# Reading a nanobody interface on a bacterial microcompartment protein

The target was a member of the bacterial microcompartments protein family, whose members form protein shells around enzymes.

Target sequence: MSESIGLIETKGLTGSIEASDAMAKAAAVTLVKQISIGGGFLTVLVKGDVGSVKAAVEAGAEAANRVGELVGSNVIARPHEELLKYFGA

The binding site covered the face of several strands, a turn between them and a neighbouring helix near the C-terminus. The binder was a nanobody of 118 residues, numbered here sequentially along its chain.

Starting nanobody: QVQLQESGGGLVQPGGSLRLSCAASGFKVSGYILSWVRQAPGEGREWVSSIFGGLGRTYYADSVKGRFTIARDNVKNTLYLLMDSLKSDDTAVYYCARLGGNGRYDSWGQGTQVTVSS

Folding the sequences together gives this model.
């Protein structure tokens, strides 16, 4: 089964936490990891089917933007195997 | 074996430019988050910039934003830091480092010295 990945990028932990919560509530996705890039930039990853991931990312981006500093978001429908391996997904 | 090797440091006047290189072996730069981290004498290490190779997204510390550009060459498997408008505060040993999936650096280069002096 091929899974899609969704990402929410924030500056600051508050937005990252709120986005994680919103994504988990919005759709059937698995929270994979939160990784600190540096300088307060964080990325939260979810996985699931493409429809669920799209719904989750939309909700998470809205939540992050409302309470914190949203940097960006992305949905990768068919992520390269090296990207999945890197995150342990 | 994972290895990172920096080059391109040197002595430069304020306002000048340098390009640092970090040759990578044992992994593809396109698959990892790679960072430039610097350390001035007597100070701790300071994060400068990162690139998320698989996504092409770049990140900069406020102190260097607008002056430095991080880039990569997937064919040469090399990371770059293009430094413009250099200031004396930029004087440091510059390291490239690979960020592991656990959020900790798992490989470091030996560093290259950048000295900005009038």
């Amino acid at each position: 089964m091929s899974e899609s990945i969704g990402l929410i990028e924030t500056k600051g932990l508050t937005g990252s936490i709120e986005a994680s919560d919103a994504m988990a509530k919005a759709a059937a996705v698995t929270l994979v990891k939160q990784i600190s890039i540096g300088g307060g930039f964080l990325t939260v990853l979810v996985k699931g089917d493409v429809g669920s991931v799209k719904a989750a990312v939309e909700a998470g981006a809205e939540a992050a933007n409302r309470v914190g500093e949203l940097v960006g978001s992305n949905v990768i429908a068919r992520p390269h195997e090296e990207l999945l391996k890197y995150f342990g997904a | 074996q994972v290895q990172l090797q920096e080059s391109g440091g040197g002595l430069v006047q304020p306002g000048g430019s340098l390009r640092l290189s970090c040759a990578a072996s044992g992994f593809k730069v396109s698959g990892y988050i790679l960072s430039w981290v610097r350390q001035a004498p007597g100070e701790g290490r300071e994060w400068v910039s990162s690139i998320f190779g698989g996504l092409g997204r770049t990140y900069y510390a406020d102190s260097v934003k607008g002056r430095f550009t991080i880039a990569r060459d997937n064919v040469k498997n090399t990371l770059y830091l293009l430094m413009d408008s250099l200031k004396s505060d930029d004087t440091a040993v510059y390291y490239c480092a690979r960020l592991g999936g656990n959020g900790r650096y798992d490989s470091w280069g030996q560093g290259t010295q950048v000295t900005v002096s009038s």

All structures and outcomes below were computed, and none was confirmed by experiment.

In the starting complex, the binder's CDR1 loop placed Tyr32 against target Tyr86, and Ile33 against target Ile37 and Tyr86. In CDR2, Phe52 met target Leu83 and Phe87, while Arg57 and Tyr59 engaged target Glu9. CDR3 made backbone hydrogen bonds to target Tyr86 and Lys33. From the framework, Trp47 covered target Gly38, Gly39 and Phe41, and Asp62 paired with target Lys11.

Each candidate was made by editing the best binder so far, called the reference. Its edits were carried forward only if it became the new reference.

## The helix and the neighbouring strand

Candidate 1 carried Gly31→Lys/Gly54→Leu/Gly101→Phe. Gly31 had grazed target Tyr86, Gly54 had no lasting contact, and Gly101 had made a backbone hydrogen bond to target Lys33. The candidate greatly outperformed the start in silico and became the reference.

Lys31 formed a salt bridge with target Glu82, Leu54 lay against target His80, Glu82 and Leu83, and Phe101 covered target Lys85 and Tyr86. Glycine has no side chain to bury, so the gain probably came from covering the helix and pairing one of its charges, though no edit was tested alone.

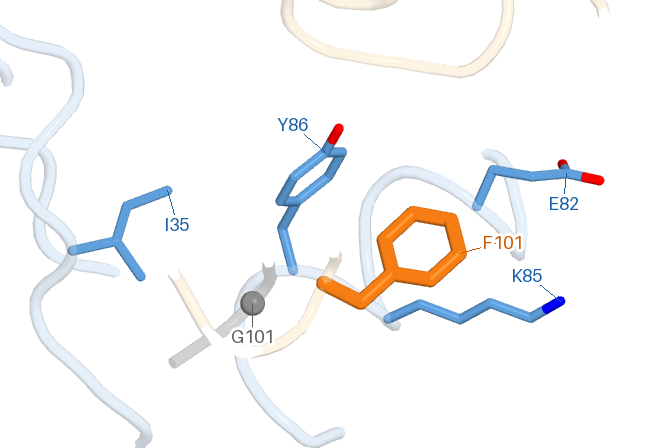
Gly101→Phe is shown with the old residue in gray, the new side chain in orange, and target Ile35, Glu82, Lys85 and Tyr86 in blue. These views use one predicted model apiece and draw its polar contacts as dashes; only those that persist from model to model count as bonds in the text.

Candidate 2, Leu54→Phe/Gly100→Arg, changed the leucine on target His80, Glu82 and Leu83, and a glycine that brushed target Tyr86. By the model, it was much less likely to bind. Phe54 retained only target Leu83, Arg100 found no stable partner, and binder Phe52 and Leu55 both left Leu83. Either bulkier residue may have shifted CDR2.

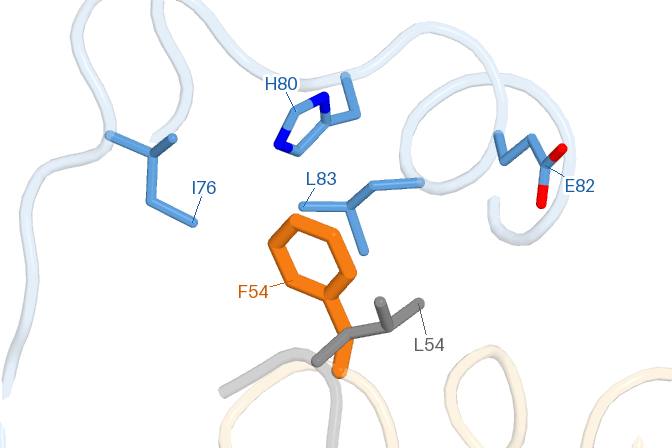
Leu54→Phe is shown beside target Ile76, His80, Glu82 and Leu83.

Candidate 3, Gly53→Glu/Gly103→Thr, replaced two glycines that had no persistent contact with the target. It outperformed the reference in silico and took its place. Thr103 now rested on target Ile35, while Glu53 remained without a partner. Threonine's methyl group suits a nonpolar neighbour, making that contact a plausible explanation, although an effect of Glu53 on loop shape could not be excluded.

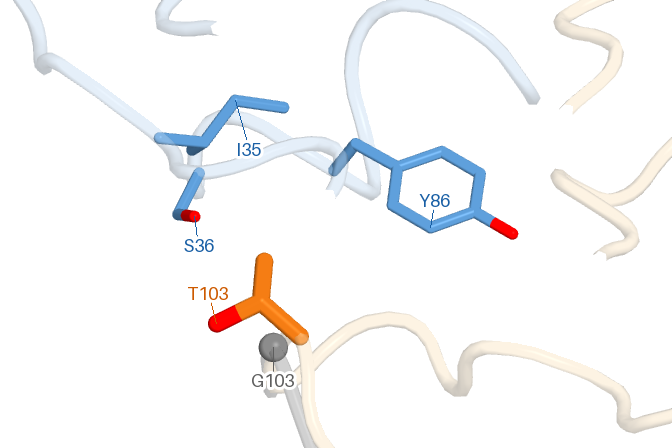
Gly103→Thr appears with target Ile35, Ser36 and Tyr86.

## The hydrophobic centre and its polar rim

Candidate 4 combined Phe52→Trp/Leu99→Ile. Phe52 had touched target Ile37, Leu83 and Tyr86, and Leu99 had made a backbone hydrogen bond to that tyrosine. The pair underperformed in silico. Trp52 added target Phe87 and Ile99 kept the bond, but binder Lys31 lost its salt bridge and binder Ile33 left target Ile37. Such losses may have outweighed the added packing, and either edit could have caused them.

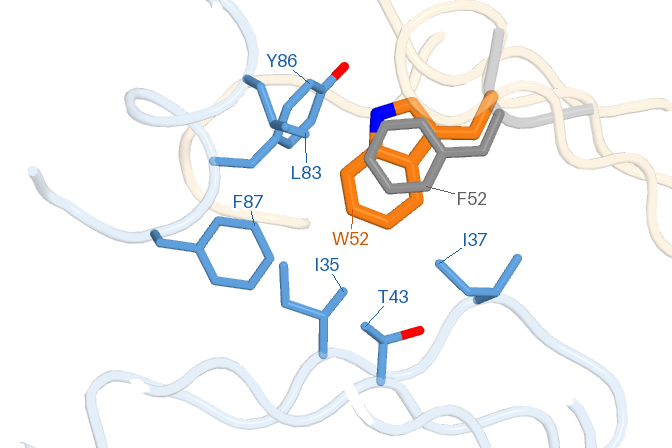
Phe52→Trp is drawn among target Ile35, Ile37, Thr43, Leu83, Tyr86 and Phe87.

In candidate 5, Arg57→Ser/Leu99→Ile/Arg104→Glu replaced the salt-bridge partner of target Glu9, the leucine bonded to target Tyr86, and an arginine with no regular contact. Binding became far less likely by the model, which could not place the nanobody reliably. The edits made the binder more negative, perhaps unhelpful near an acidic rim, but no contacts were available to check that idea.

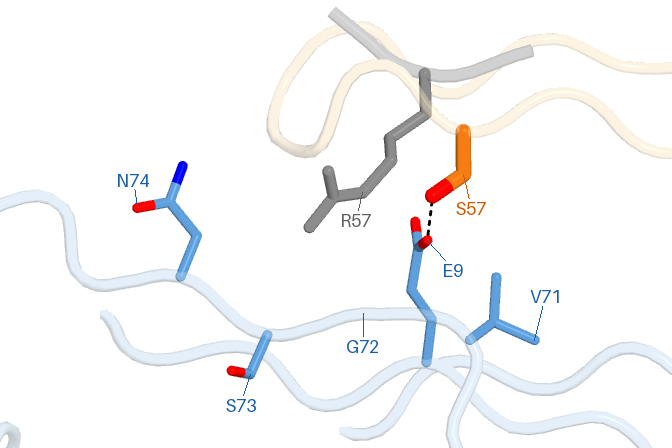
Arg57→Ser is shown near target Glu9, Ser73 and Asn74.

Candidate 6 carried Phe52→Leu/Leu54→Phe/Gly100→Leu. Phe52 and Leu54 had shared target Leu83 among their partners, and Gly100 had skimmed target Tyr86. It underperformed by a wide margin in silico, with no dependable bound arrangement. Moving the aromatic ring along CDR2 may have spoiled the fit, as might stiffening CDR3.

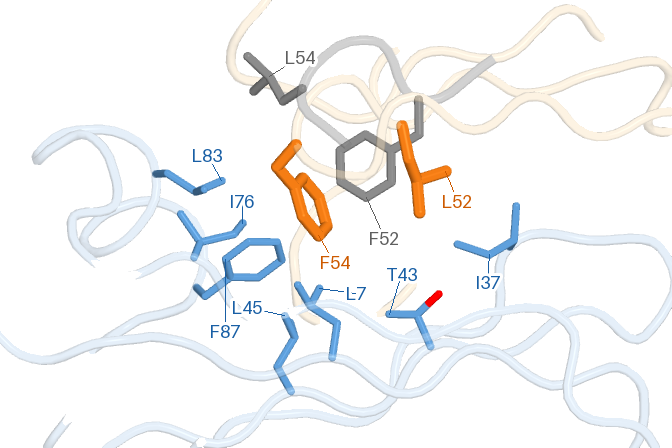
Leu54→Phe and Phe52→Leu appear with target Leu7, Ile37, Leu83 and Phe87.

Candidate 7 introduced Ile33→Leu/Leu55→Asp/Tyr105→Ala. Ile33 had spanned target Ile37 and Tyr86, Leu55 had lain on target Leu7 and Leu83, and Tyr105 had just reached target Ile37. The model rated it much less likely to bind and left its position uncertain. Placing aspartate against nonpolar leucines would be costly, though either other edit could also have contributed.

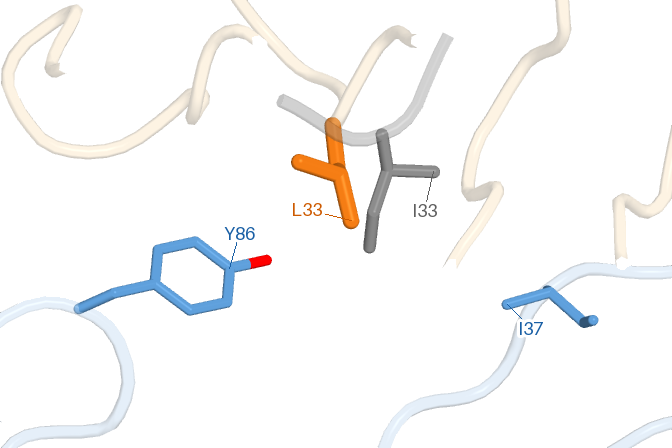
Ile33→Leu is drawn with target Ile37 and Tyr86.

Candidate 8, Lys31→Asp/Leu99→Lys/Gly100→Asn, altered the partner of target Glu82 and two residues beside target Tyr86. It underperformed the reference in silico. Lys99 gained a hydrogen bond to the backbone of target Ser36 and packed against target Ile37, while Asn100 stayed peripheral. Asp31, however, put a negative charge beside target Glu82, and that repulsion plausibly outweighed the gains.

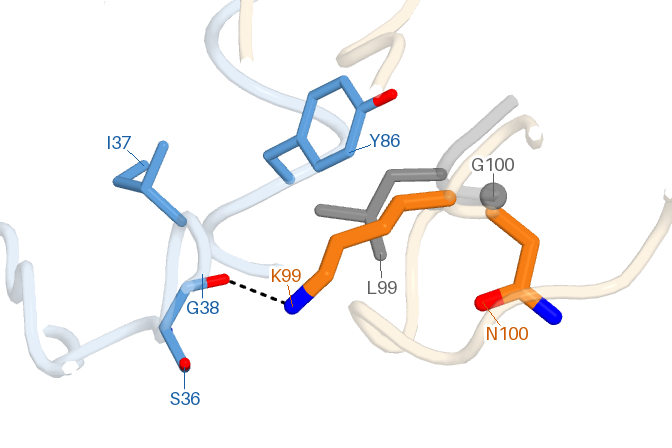
Leu99→Lys and Gly100→Asn are shown with target Ser36, Ile37, Gly38 and Tyr86.

Candidate 9 made the edits Ile33→Tyr/Leu54→Asn/Arg57→Thr. On the target, Ile33 had contacted Ile37 and Tyr86, Leu54 the start of the helix, and Arg57 the side chain of Glu9. It was far less likely to bind, by the model, and no trustworthy complex emerged. Changing size or polarity at all these contact points may have been too disruptive, but the cause remained unresolved.

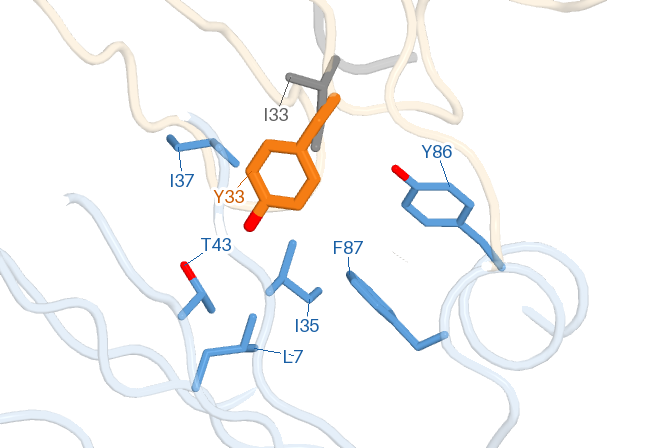
Ile33→Tyr appears among target Ile35, Ile37, Tyr86 and Phe87.

## Around target Tyr86 and Glu82

Candidate 10, Ile33→Tyr/Leu54→Asn/Phe101→Trp, repeated two of those edits and enlarged the ring that had covered target Lys85 and Tyr86. In silico it underperformed heavily. Tyr33 added target Ile35, and Trp101 made hydrogen bonds with target Lys33 and Tyr86 but left Lys85. Asn54 kept only target Leu83, and binder Lys31 stopped packing on target Glu82. The binder seemed to have accommodated the larger rings at the expense of covering the helix.

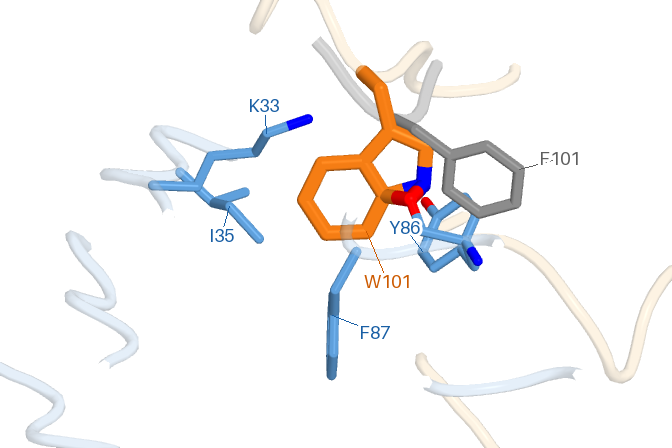
Phe101→Trp is shown with target Lys33, Ile35, Tyr86 and Phe87, with the old binder laid onto the new pose.

Candidate 11 carried Lys31→Asp/Ile33→Val/Phe101→Ser, changing the salt-bridge partner of target Glu82 and two side chains on target Tyr86. The model found it less likely to bind. Asp31 again faced a like charge, Val33 kept its packing but lost the backbone hydrogen bond, and Ser101 made only glancing contacts. Repulsion and reduced coverage of the helix probably both mattered.

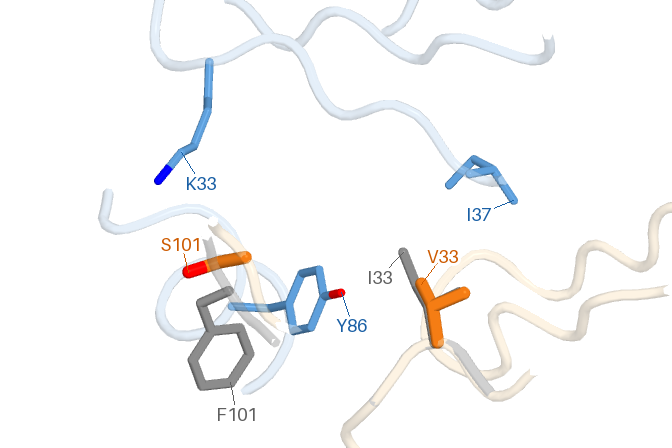
Phe101→Ser and Ile33→Val appear with target Lys33, Ile37 and Tyr86, with the old binder superimposed on the new pose.

In candidate 12, the edits were Lys31→Asp/Ser50→Ile/Phe52→Val. Lys31 had paired with target Glu82, Ser50 had grazed target Ile37, and Phe52 had occupied the hydrophobic centre. It greatly underperformed in silico and could not be positioned with confidence. Reversing the charge while shrinking a central side chain was a plausible cause, though crowding by Ile50 was also possible.

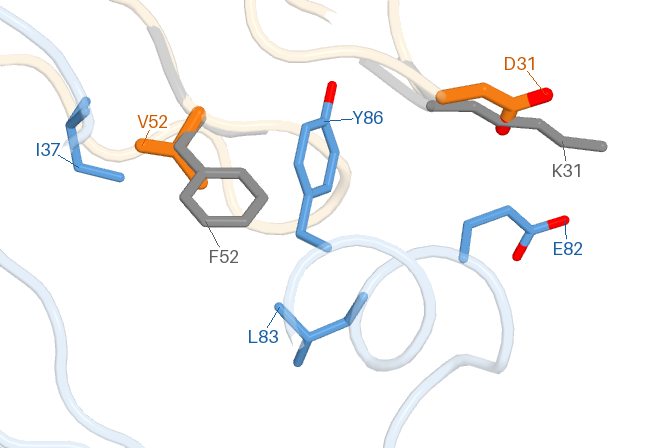
Phe52→Val and Lys31→Asp are shown with target Ile37, Glu82, Leu83 and Tyr86, with the variant laid onto the earlier design's pose.

Candidate 13, Leu54→Phe/Thr103→Gly, replaced the leucine on target His80, Glu82 and Leu83 and the threonine on target Ile35. By the model, binding was less likely. Phe54 kept the leucine's partners this time, but Gly103 lost its contact, and binder Ile33, Phe52 and Leu55 each gave up some packing. This fitted a useful role for Thr103, without separating it from a cost of Phe54.

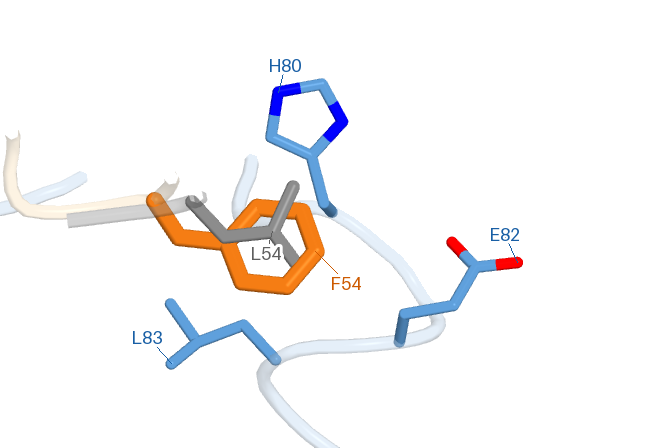
Leu54→Phe is drawn against target His80, Glu82 and Leu83.

## The strand face, from target Glu9 across to the helix

Candidate 14 paired Leu55→His/Leu99→Trp. Leu55 had touched target Leu7 and Leu83, and Leu99 had made its backbone bond to target Tyr86. The candidate underperformed sharply in silico, leaving no reliable picture of the complex. Histidine may have been too polar for that patch, or tryptophan too large for its place in CDR3.

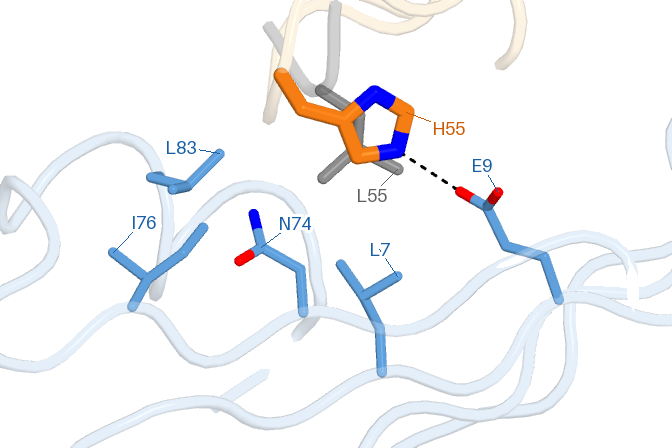
Leu55→His appears with target Leu7, Glu9, Asn74, Ile76 and Leu83.

Candidate 15, Lys31→Asn/Leu55→Tyr/Arg57→Asn, changed the same leucine and the residues paired with target Glu82 and Glu9. It was much less likely to bind, according to the model. All three new side chains met the target only lightly. Binder Tyr105 gained a hydrogen bond to the backbone of target Ile37, apparently too little to replace the salt bridges and leucine packing.

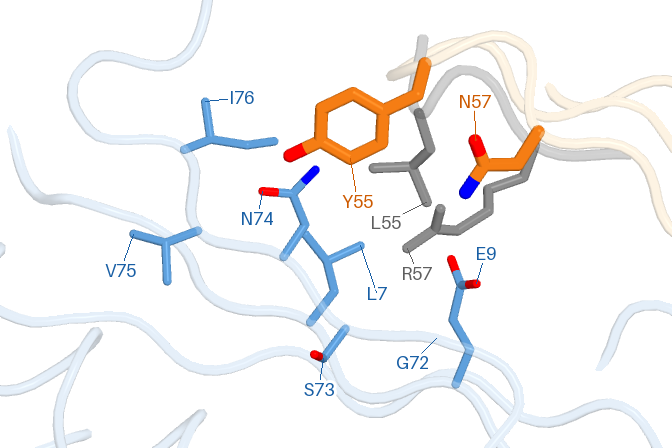
Leu55→Tyr and Arg57→Asn are shown near target Leu7, Glu9, Asn74 and Ile76.

Candidate 16 carried Tyr32→Trp/Ile33→Val/Phe101→Tyr. All three old residues had bordered target Tyr86, Tyr32 only loosely. The combination underperformed in silico. Each replacement kept its predecessor's interactions, so the contacts did not explain the result.

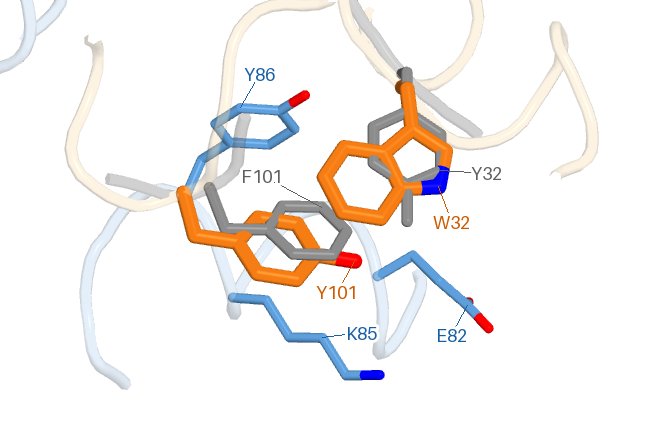
Phe101→Tyr and Tyr32→Trp are drawn with target Glu82, Lys85 and Tyr86.

Candidate 17 introduced Tyr32→Met/Tyr59→Phe. Tyr32 had brushed target Tyr86, while Tyr59 had hydrogen-bonded to target Glu9 and packed against it, Ile37 and Phe41. The model judged this candidate less likely to bind. Met32 remained marginal, and Phe59 kept the nonpolar partners but lost target Glu9. The missing hydroxyl was a likely cause, although binder Lys31 also lost its salt bridge.

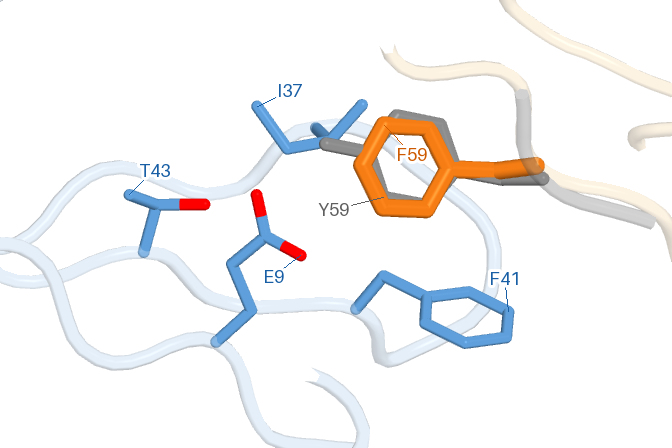
Tyr59→Phe appears with target Glu9, Ile37, Phe41 and Thr43.

Candidate 18 combined Leu34→Met/Phe52→Trp/Arg57→Ser. Leu34 had made no sustained contact, Phe52 had touched target Ile37, Leu83 and Tyr86, and Arg57 had formed a salt bridge with target Glu9. It outperformed the reference in silico and replaced it.

Trp52 kept the old partners and added target Ile35, Thr43 and Phe87. Ser57 hydrogen-bonded to target Glu9, binder Leu55 gained target Glu9 and Asn74, and Met34 stayed off the interface. The larger ring probably filled the space between strands and helix more completely. Trp52 and Ser57 had each appeared in an underperforming candidate, both times alongside Leu99→Ile. That edit may have masked their value, or they may have needed each other or Met34.

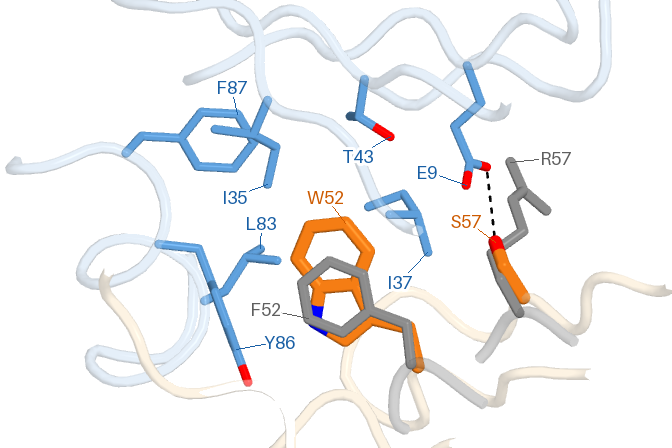
Phe52→Trp and Arg57→Ser are shown with target Glu9, Ile35, Ile37, Thr43, Leu83, Tyr86 and Phe87.

## The interface as a whole

Candidate 18 was the best design overall and, by the model, far more likely to bind than the start, with a confidently predicted interface. It carried Gly31→Lys/Leu34→Met/Phe52→Trp/Gly53→Glu/Gly54→Leu/Arg57→Ser/Gly101→Phe/Gly103→Thr.

Final nanobody: QVQLQESGGGLVQPGGSLRLSCAASGFKVSKYIMSWVRQAPGEGREWVSSIWELLGSTYYADSVKGRFTIARDNVKNTLYLLMDSLKSDDTAVYYCARLGFNTRYDSWGQGTQVTVSS

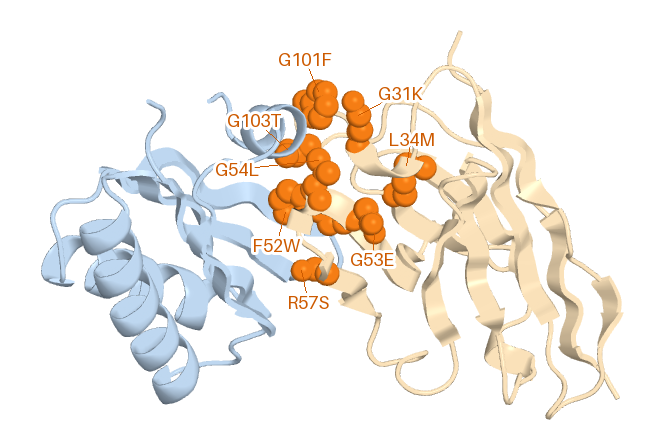
The final complex shows the target in pale blue, the binder in pale orange, and side chains that differ from the start as orange spheres.

The predictions favored a binder that covered strands and helix together with well-fitted nonpolar side chains. At the centre, this meant Ile33 on target Ile37 and Tyr86, and a large aromatic residue at binder position 52. Around them sat Leu54 and Phe101 on the helix, Leu55 on the strand face, Thr103 on target Ile35, and the unedited Trp47 over the turn.

At the rim, they favored a positive residue at binder position 31 facing target Glu82, and hydrogen-bond donors facing target Glu9, supplied by Tyr59 and, in the final combination, Ser57. Candidates fared worse when they carried an acid at binder position 31, a smaller aliphatic residue at 52, polar residues at 54 or 55, phenylalanine at 54, or replacements for Ile33, Leu99, Gly100 or Phe101. Because edits always came in groups, these were predicted patterns to avoid, with no single edit isolated as the cause.